Biochemist: What surface does this nanobody cover on its target, an exonuclease domain-containing protein from Pseudoalteromonas?

The target sequence is: MRWKFPWFFKHGAARELWLDSELVVLDLELTGLDPTQHEIVSAAWVIIRRGRIVLAESRYLINRSVKSLAQSPVYHGIDDAQLAKGVDIKVIMREFAEALEGRVLVCHHTALDWAFIKKSFAALGIATRPNQMIDTLKIEKSRLLRQHQQVIQDQLRLPACRERYGLPDYQNHNALSDALATAELLLAQVNHLGSEKHVKLSALV

The starting nanobody is: QVQLVESGGGLVQAGGSLRLSCAASGFTFSINLAAWYRQAPGKEREWVAAIFGDGGSTKYADSVKGRFTISRDNAKNTVYLQMNSLKPEDTAVYYCYVLSGRPYWGQGTQVTVSA

Computed backbone of the complex, before any changes:
């Protein structure tokens, strides 16, 4: 069996170029923002490999097991009929755990989405964890602060961040389109930091 | 210098076909996707079709599915939009779009579909 050295070989990868890491970009549609009270309605993810979005490996899955949608359809548009056509949360979490294995997790506001995933993983006995986490909201906040701007919360929402890089609006929003939108924002943020070949993964964490 | 040059627009009767081309040059960042957008007078610019850098995965807006085909020729570094069964509501300026670290837009080419 191959020798595993704990943290310092893994932390040696912290000098790794971003191009040398595989990334999984996740978006969740939720019934609310509190992982102790609210549920995942849908999940979508896309892969970035060698600086390219790998749409062929993307997934979009609706959680049939949601107990109450409450007022959330106003924000994500998933009704009870669409919910009934979904899959069990266990299927979603196991597929996502497979996609996450060996990859860096990317979200727009990663702490929120990871809190929901981590709770579901714990409930299902899934031990998978990301190699590292990137938060496109955090990256953008740091950019605005370096420019000596006051940062208000609306400037950090995904559409506002994208507009600053000239990225076009999508006319429809679901978890998949938002995962793509987050992936595109990350690519633009990397380009803003430097040349594609020289940006370190540590500059994004 | 990045350049996107569209061609192939024009006037066509409903039911007809056009093929748009977008010649791309000067990119130093990986091409993440290429797409076509369109903008009708008085309307917002809207996405039409995209082709991704992952070997050619494609997506289409519902309004054009089955009628339009996006493709690319990597040897010519050119993206195409084949538009069949054209309708008057397809009348718009069509823009080539490439994401390569940042967005790049062509100048636009007019497509007019007469009844």
């Amino acid at each position: 069996m191959r020798w595993k050295f704990p943290w310092f070989f893994k932390h040696g990868a912290a000098r790794e170029l971003w191009l040398d890491s595989e990334l999984v970009v996740l978006d969740l549609e939720l019934t609310g923002l509190d992982p102790t009270q609210h549920e995942i309605v849908s999940a979508a993810w896309v892969i970035i490999r060698r600086g390219r979005i790998v749409l062929a490996e993307s997934r979009y899955l609706i959680n049939r097991s949601v107990k109450s949608l409450a007022q959330s359809p106003v924000y994500h548009g998933i009704d009870d009929a669409q919910l009934a056509k979904g899959v069990d949360i266990k299927v979603i979490m196991r597929e996502f755990a497979e996609a996450l294995e060996g990859r860096v997790l990317v979200c727009h506001h990663t702490a929120l989405d990871w809190a929901f995933i981590k709770k579901s993983f714990a409930a299902l006995g899934i031990a998978t964890r990301p190699n590292q986490m990137i938060d496109t909201l955090k990256i953008e906040k740091s950019r605005l602060l370096r420019q000596h701007q006051q940062v208000i919360q609306d400037q950090l929402r995904l559409p506002a961040c994208r507009e600053r890089y000239g990225l076009p609006d999508y006319q429809n929003h679901n978890a998949l389109s938002d995962a793509l939108a987050t992936a595109e924002l990350l690519l633009a943020q990397v380009n803003h930091l430097g040349s594609e070949k020289h940006v370190k993964l540590s500059a994004l964490v | 210098q990045v350049q996107l040059v569209e061609s192939g627009g024009g006037l066509v009767q409903a039911g007809g076909s056009l093929r748009l081309s977008c010649a791309a040059s000067g990119f130093t960042f990986s091409i993440n996707l290429a797409a076509w957008y369109r903008q009708a007078p008085g309307k917002e610019r809207e996405w039409v079709a995209a082709i991704f850098g992952d070997g050619g995965s494609t997506k289409y807006a519902d309004s054009v599915k089955g009628r339009f085909t996006i493709s690319r020729d990597n040897a010519k570094n050119t993206v195409y939009l084949q538009m069949n069964s054209l309708k008057p509501e397809d009348t718009a300026v069509y823009y080539c779009y490439v994401l390569s670290g940042r967005p790049y837009w062509g100048q636009g080419t007019q497509v007019t579909v007469s009844a």

Structural biologist: It covers a patch of helices and two loop stretches, around target Gly51 to Ala56 and Gly166 to Asn172. Much of the patch is nonpolar, though it includes the acidic Glu184. Structures and outcomes alike are computed, and none has been checked by experiment. Numbering is sequential along each chain, without an antibody scheme.

Biochemist: What does Phe29→Asn do in the binder's CDR1?

Structural biologist: The modelled interaction gets stronger, making this mutant the running best. Phe29 lies against target Asn191 and Glu196, which asparagine only grazes. Binder Leu33 gains contact with target Glu184, while binder Lys59 loses target Leu55. These contacts don't clearly explain the gain.

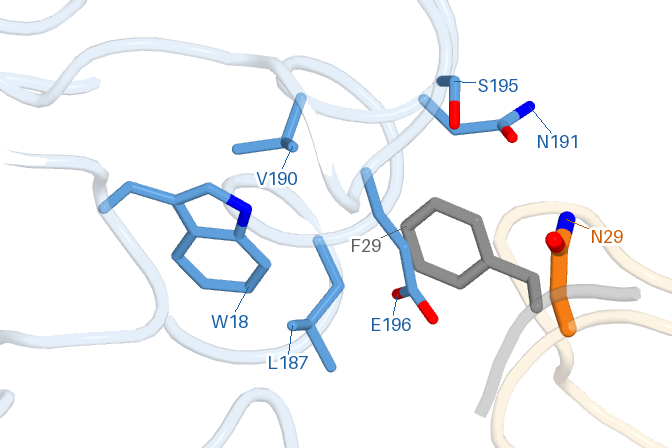
Phe29→Asn, with the old side chain gray, the new one orange and target residues, including Asn191 and Glu196, blue. Throughout, dashed lines are the polar contacts of just the one model drawn; the text counts only contacts that most of the models share.

Biochemist: And adding Ser30→Phe in CDR1 with Leu99→Phe in CDR3?

Structural biologist: Together they strengthen the modelled interaction, and both are carried forward. Position 30 trades hydrogen bonds to target Glu196 for packing against Arg52. Leu99 meets only target Glu184, whereas phenylalanine also reaches Leu167, Leu187 and Ala188. New hydrogen bonds join binder Asn32 to the target's Ile53 backbone and binder Tyr97 to Glu184, although Leu33 loses its packing. The ring at 99 plausibly covers the nonpolar patch better, but neither edit is tested alone.

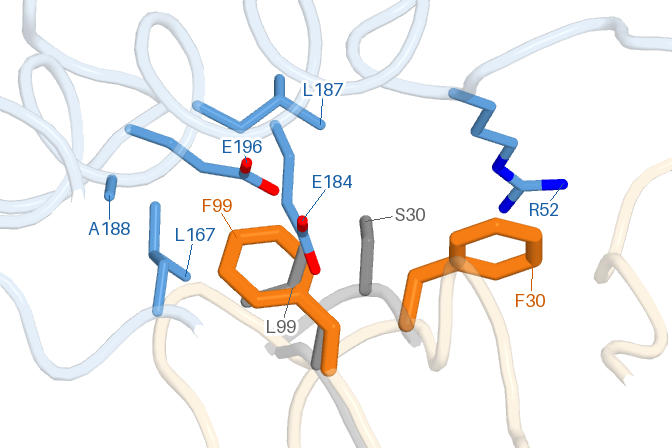
Ser30→Phe and Leu99→Phe with target Arg52, Leu167, Glu184, Leu187, Ala188 and Glu196.

Biochemist: What about Asp54→Trp in CDR2 with Arg102→Gln in CDR3?

Structural biologist: The modelled interaction gets far weaker, with no reliable placement of the binder. In the running best, Asp54 touches target Val54 and hydrogen-bonds to the backbone of Leu55 and Ala56, while binder Arg102 only brushes target Asn191. Tryptophan cannot accept those bonds, which is a likely cause.

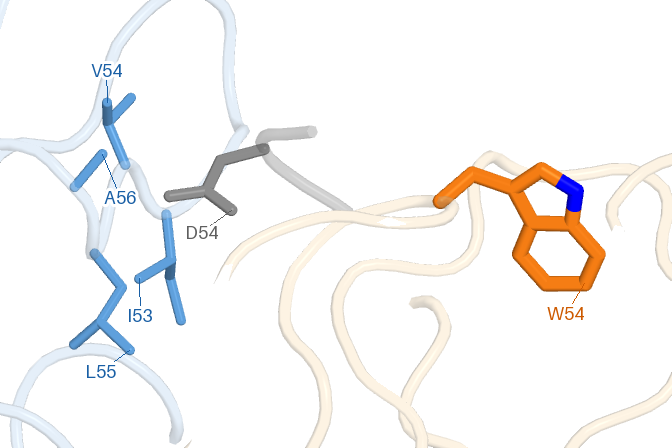
Asp54→Trp, laid onto the earlier design's pose, beside target Ile53 to Ala56.

Biochemist: How does Asn32→Gln fare in CDR1?

Structural biologist: The modelled interaction is essentially unchanged, so asparagine stays. Either amide bonds to the backbone of target Gly51 and Ile53 and touches Leu187. The extra length seems tolerated, though binder Tyr97 loses its bond to target Glu184.

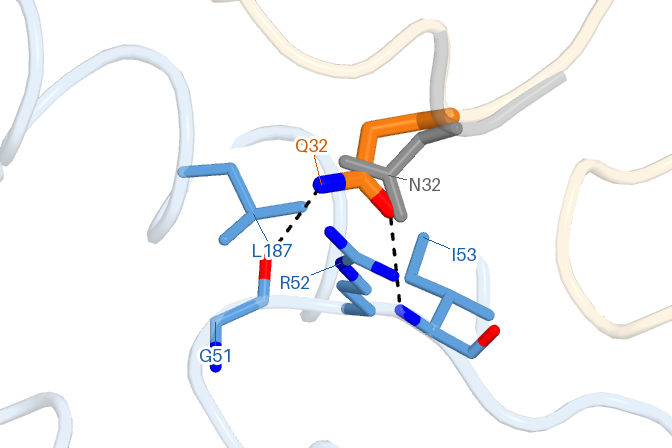
Asn32→Gln with target Gly51, Arg52, Ile53 and Leu187.

Biochemist: And Asp54→Asn with Ser57→Leu, both in CDR2?

Structural biologist: They make the modelled interaction much weaker. Asn54 holds no steady contact, and Leu57 only skims target Leu55, where serine sits snugly. The binder shifts, and its framework Trp47 loses a backbone hydrogen bond to target Gln171. Aspartate's charge may suit the loop's backbone NH groups, but the bulkier leucine could also be responsible.

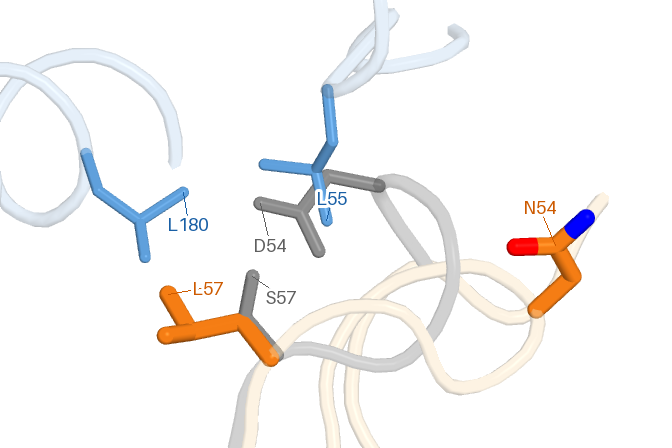
Asp54→Asn and Ser57→Leu near target Leu55 and Leu180, with the old binder laid onto the new pose.

Biochemist: Suppose Phe30→Glu accompanies Asp54→Trp?

Structural biologist: The modelled interaction weakens sharply, and no dependable pose emerges. The edits remove both the ring against target Arg52 and the aspartate that holds the target backbone. Both Trp54 mutants fare alike, which points toward that edit without isolating it.

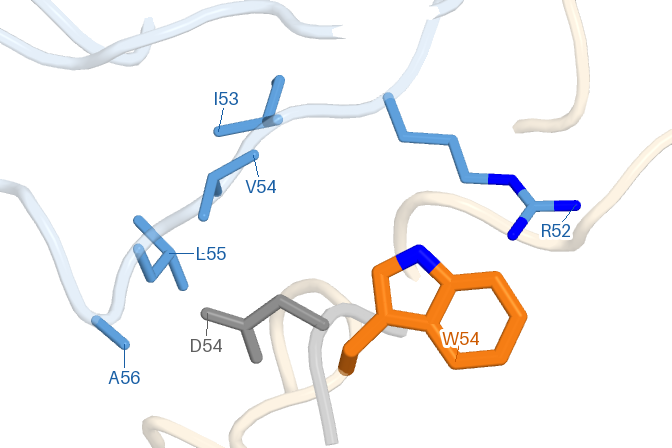
Asp54→Trp with target Arg52 to Ala56.

Biochemist: What happens with Tyr97→Phe and Gly101→Leu in CDR3?

Structural biologist: The modelled interaction gets weaker. Phe97 still touches target Pro168 but has no hydroxyl for Glu184. Leu101 exchanges glycine's backbone bond to target Asn191 for packing against Leu187, Asn191 and Glu196. The pose moves, and binder Phe52 leaves target Ile53 and Leu55, so the new packing apparently fails to cover the losses.

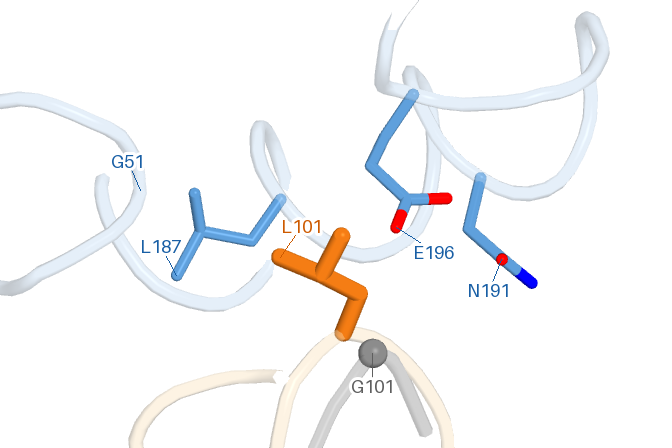
Gly101→Leu with target Gly51, Leu187, Asn191 and Glu196.

Biochemist: And Leu33→Asp in CDR1 alongside Tyr97→Phe?

Structural biologist: That gives a far weaker modelled interaction. Leu33 hardly reaches target Glu184, but aspartate puts a negative charge near it, probably repelling it just as the tyrosine's hydrogen bond disappears. Binder Asn32 also loses its bond to target Ile53.

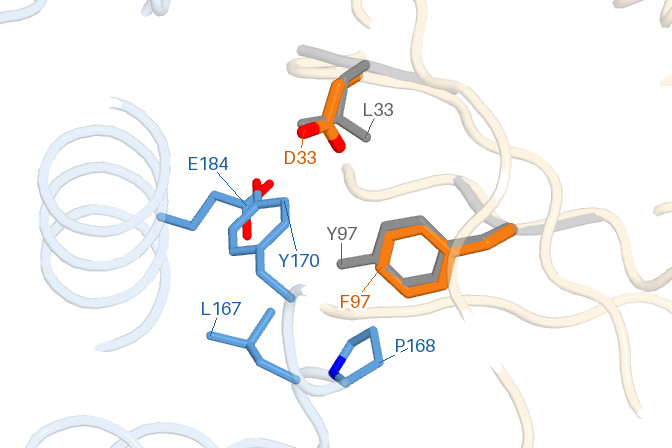
Leu33→Asp and Tyr97→Phe with target Leu167, Pro168, Tyr170 and Glu184.

Biochemist: How about Phe30→Asp with Tyr97→Ile?

Structural biologist: The modelled interaction becomes much weaker, and the binder's position is uncertain. Gone are the rings that meet target Arg52 and Pro168, along with the hydroxyl for Glu184. Any of these losses could matter.

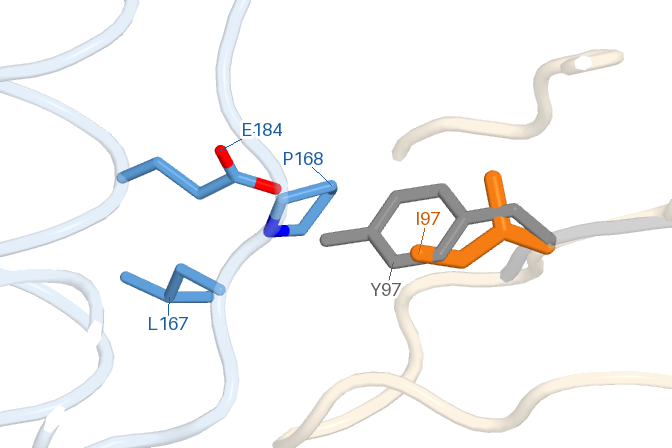
Tyr97→Ile, laid onto the earlier design's pose, with target Leu167, Pro168 and Glu184.

Biochemist: What comes of Leu33→Ile and Ala34→Met in CDR1?

Structural biologist: The modelled interaction gets stronger, and both edits join the running best. Isoleucine settles against target Glu184, which leucine only grazes, perhaps because it branches closer to the backbone. Neither residue at 34 makes steady target contact, so any contribution there is presumably indirect.

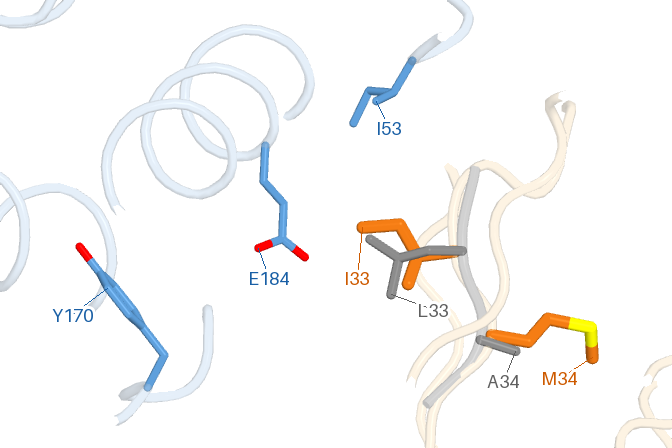
Leu33→Ile and Ala34→Met with target Ile53, Tyr170 and Glu184.

Biochemist: And Tyr97→Met with Phe99→Arg?

Structural biologist: The modelled interaction is far weaker, without a trustworthy pose. Methionine cannot reproduce tyrosine's bond to target Glu184. Arginine might seem a good partner for that acid, but the phenylalanine it replaces also lies against target Leu167, Leu187 and Ala188, probably poor surroundings for a charge.

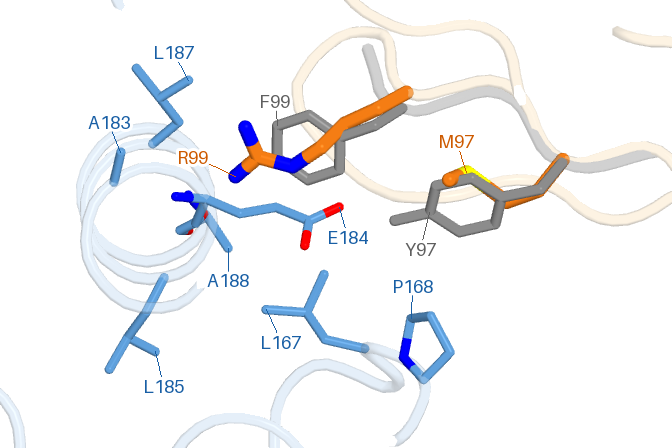
Tyr97→Met and Phe99→Arg, laid onto the earlier design's pose, with target Leu167, Pro168, Glu184 and Leu187.

Biochemist: What does Tyr97→Phe do alone?

Structural biologist: It greatly weakens the modelled interaction. The ring still meets target Pro168, but the bond to Glu184 is gone and the binder shifts, parting its Trp47 from target Gln171 and its Phe52 from target Ile53. Since only a hydroxyl is removed, that bond likely helps set the whole pose.

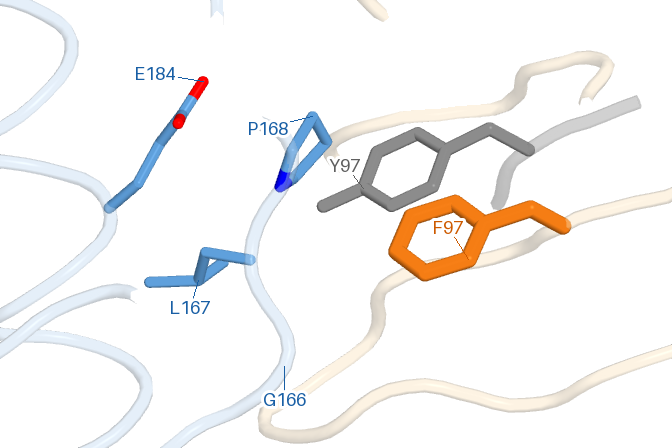
Tyr97→Phe with target Gly166, Leu167, Pro168 and Glu184.

Biochemist: What about Asn32→Leu with Gly101→Arg?

Structural biologist: A much weaker modelled interaction results, with no convincing placement. Leucine cannot make asparagine's side-chain bonds to target Gly51 and Ile53, and arginine may crowd the spot where glycine's backbone bonds to target Asn191.

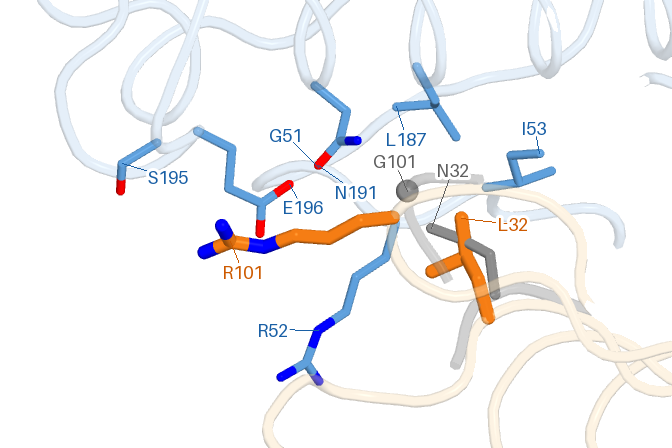
Asn32→Leu and Gly101→Arg, laid onto the earlier design's pose, with target Gly51, Ile53 and Asn191.

Biochemist: And Phe52→Val in CDR2 with Phe99→Arg?

Structural biologist: The modelled interaction gets far weaker. Phe52 rests on target Ile53, Leu55 and Leu180, whereas valine, in a shifted pose, meets Glu184. Arg99 bonds to the backbone of target Tyr165 and keeps Leu167, but gives up Glu184, Leu187 and Ala188. Binder Asp54 also loses target Val54 and Ala56. Taking rings off two nonpolar patches probably explains this.

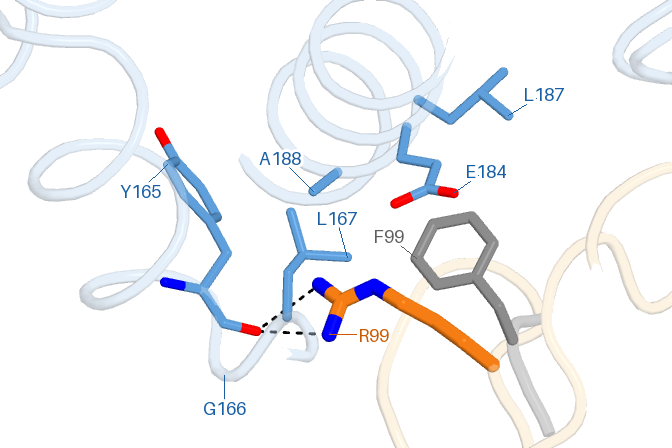
Phe99→Arg with target Tyr165, Leu167, Glu184, Leu187 and Ala188.

Biochemist: How do Phe99→Glu and Pro103→Met fare in CDR3?

Structural biologist: They leave the modelled interaction far weaker and the pose unresolved. Glutamate would bring a like charge toward target Glu184 amid nonpolar residues. Losing proline's rigid fit against target Gly166 and Leu167 may add to the cost.

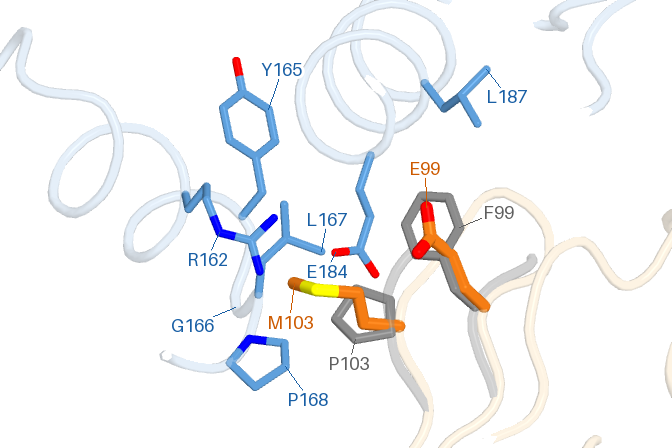
Phe99→Glu and Pro103→Met, laid onto the earlier design's pose, with target Gly166, Leu167, Glu184 and Leu187.

Biochemist: And Asn32→Val by itself?

Structural biologist: The modelled interaction weakens greatly, and the binder cannot be placed with confidence. Valine has no amide for the backbone of target Gly51 and Ile53. Since glutamine is tolerated, hydrogen bonding seems to matter more here than exact length.

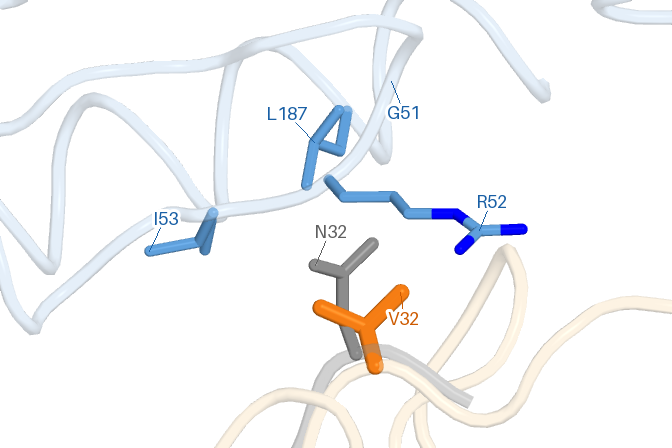
Asn32→Val, laid onto the earlier design's pose, with target Gly51, Arg52, Ile53 and Leu187.

Biochemist: What follows from Ser57→Arg with Pro103→Arg?

Structural biologist: The modelled interaction is much weaker, with no reliable pose. In the running best, Ser57 touches target Leu55 and bonds to the Ala56 backbone, while binder Pro103 lies against target Gly166 and Leu167. Long, charged side chains may not fit such close quarters, though either edit could dominate.

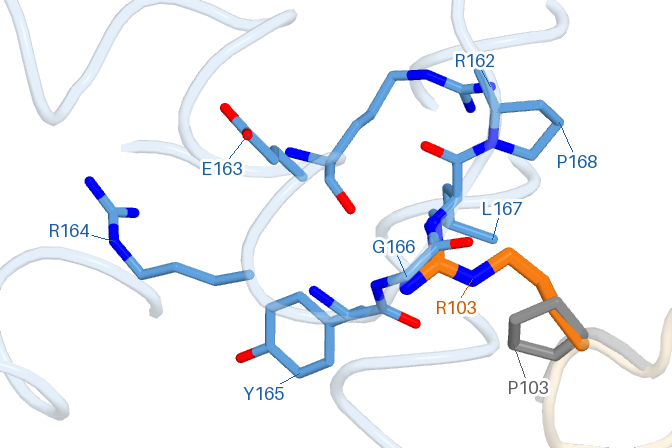
Pro103→Arg, laid onto the earlier design's pose, with target Arg162 to Pro168.

Biochemist: What about Lys59→Trp in CDR2?

Structural biologist: The modelled interaction stays about level, so lysine remains. Tryptophan keeps the contact with target Leu180 and swaps Leu55 for Ser177, apparently an even trade.

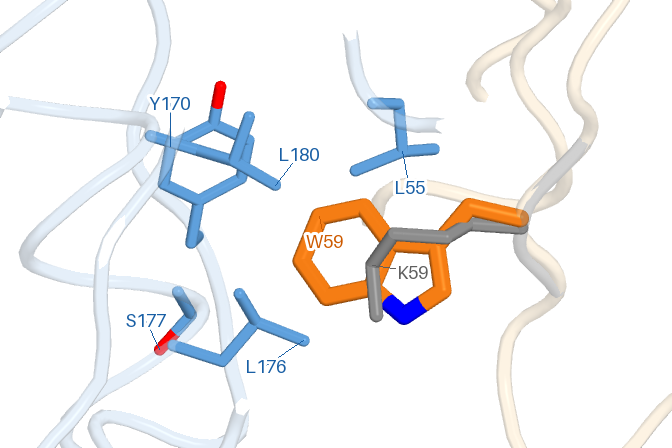
Lys59→Trp with target Leu55, Ser177 and Leu180.

Biochemist: Which design is best overall?

Structural biologist: The one carrying Phe29→Asn, Ser30→Phe, Leu33→Ile, Ala34→Met and Leu99→Phe. Its modelled interaction is far stronger than the starting design's, and its interface is confidently predicted.

Its sequence is: QVQLVESGGGLVQAGGSLRLSCAASGFTNFINIMAWYRQAPGKEREWVAAIFGDGGSTKYADSVKGRFTISRDNAKNTVYLQMNSLKPEDTAVYYCYVFSGRPYWGQGTQVTVSA

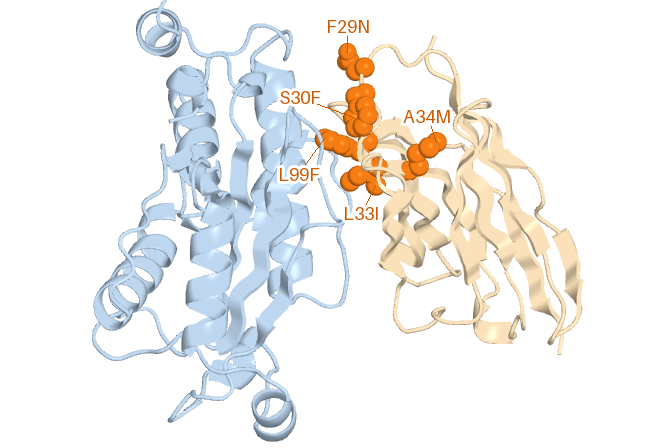
The whole final complex, with the target pale blue, the binder pale orange and side chains that differ from the start as orange spheres.

Biochemist: So what does this target want from a binder?

Structural biologist: The predictions favor aromatic packing held in place by specific hydrogen bonds. The clearest cases are binder Tyr97, with its hydroxyl on target Glu184, and an amide at binder position 32 for the backbone of target Gly51 and Ile53. Paired edits suggest keeping binder Asp54 and a small Ser57 against that same loop, Phe52 on target Ile53, Leu55 and Leu180, and binder Phe99 on target Leu167, Leu187 and Ala188.

The favored binder also has Asn29, Phe30 and Ile33 with Met34 in CDR1, plus compact Gly101 and Pro103. Its unedited framework contributes too, with Tyr37 and Trp105 on target Pro168 and Trp47 on target Gln171, while position 59 accepts lysine or tryptophan. The predictions disfavor acids near target Glu184, either charge at binder position 99, and nonpolar replacements for the hydrogen-bonding side chains at 32, 54 and 97.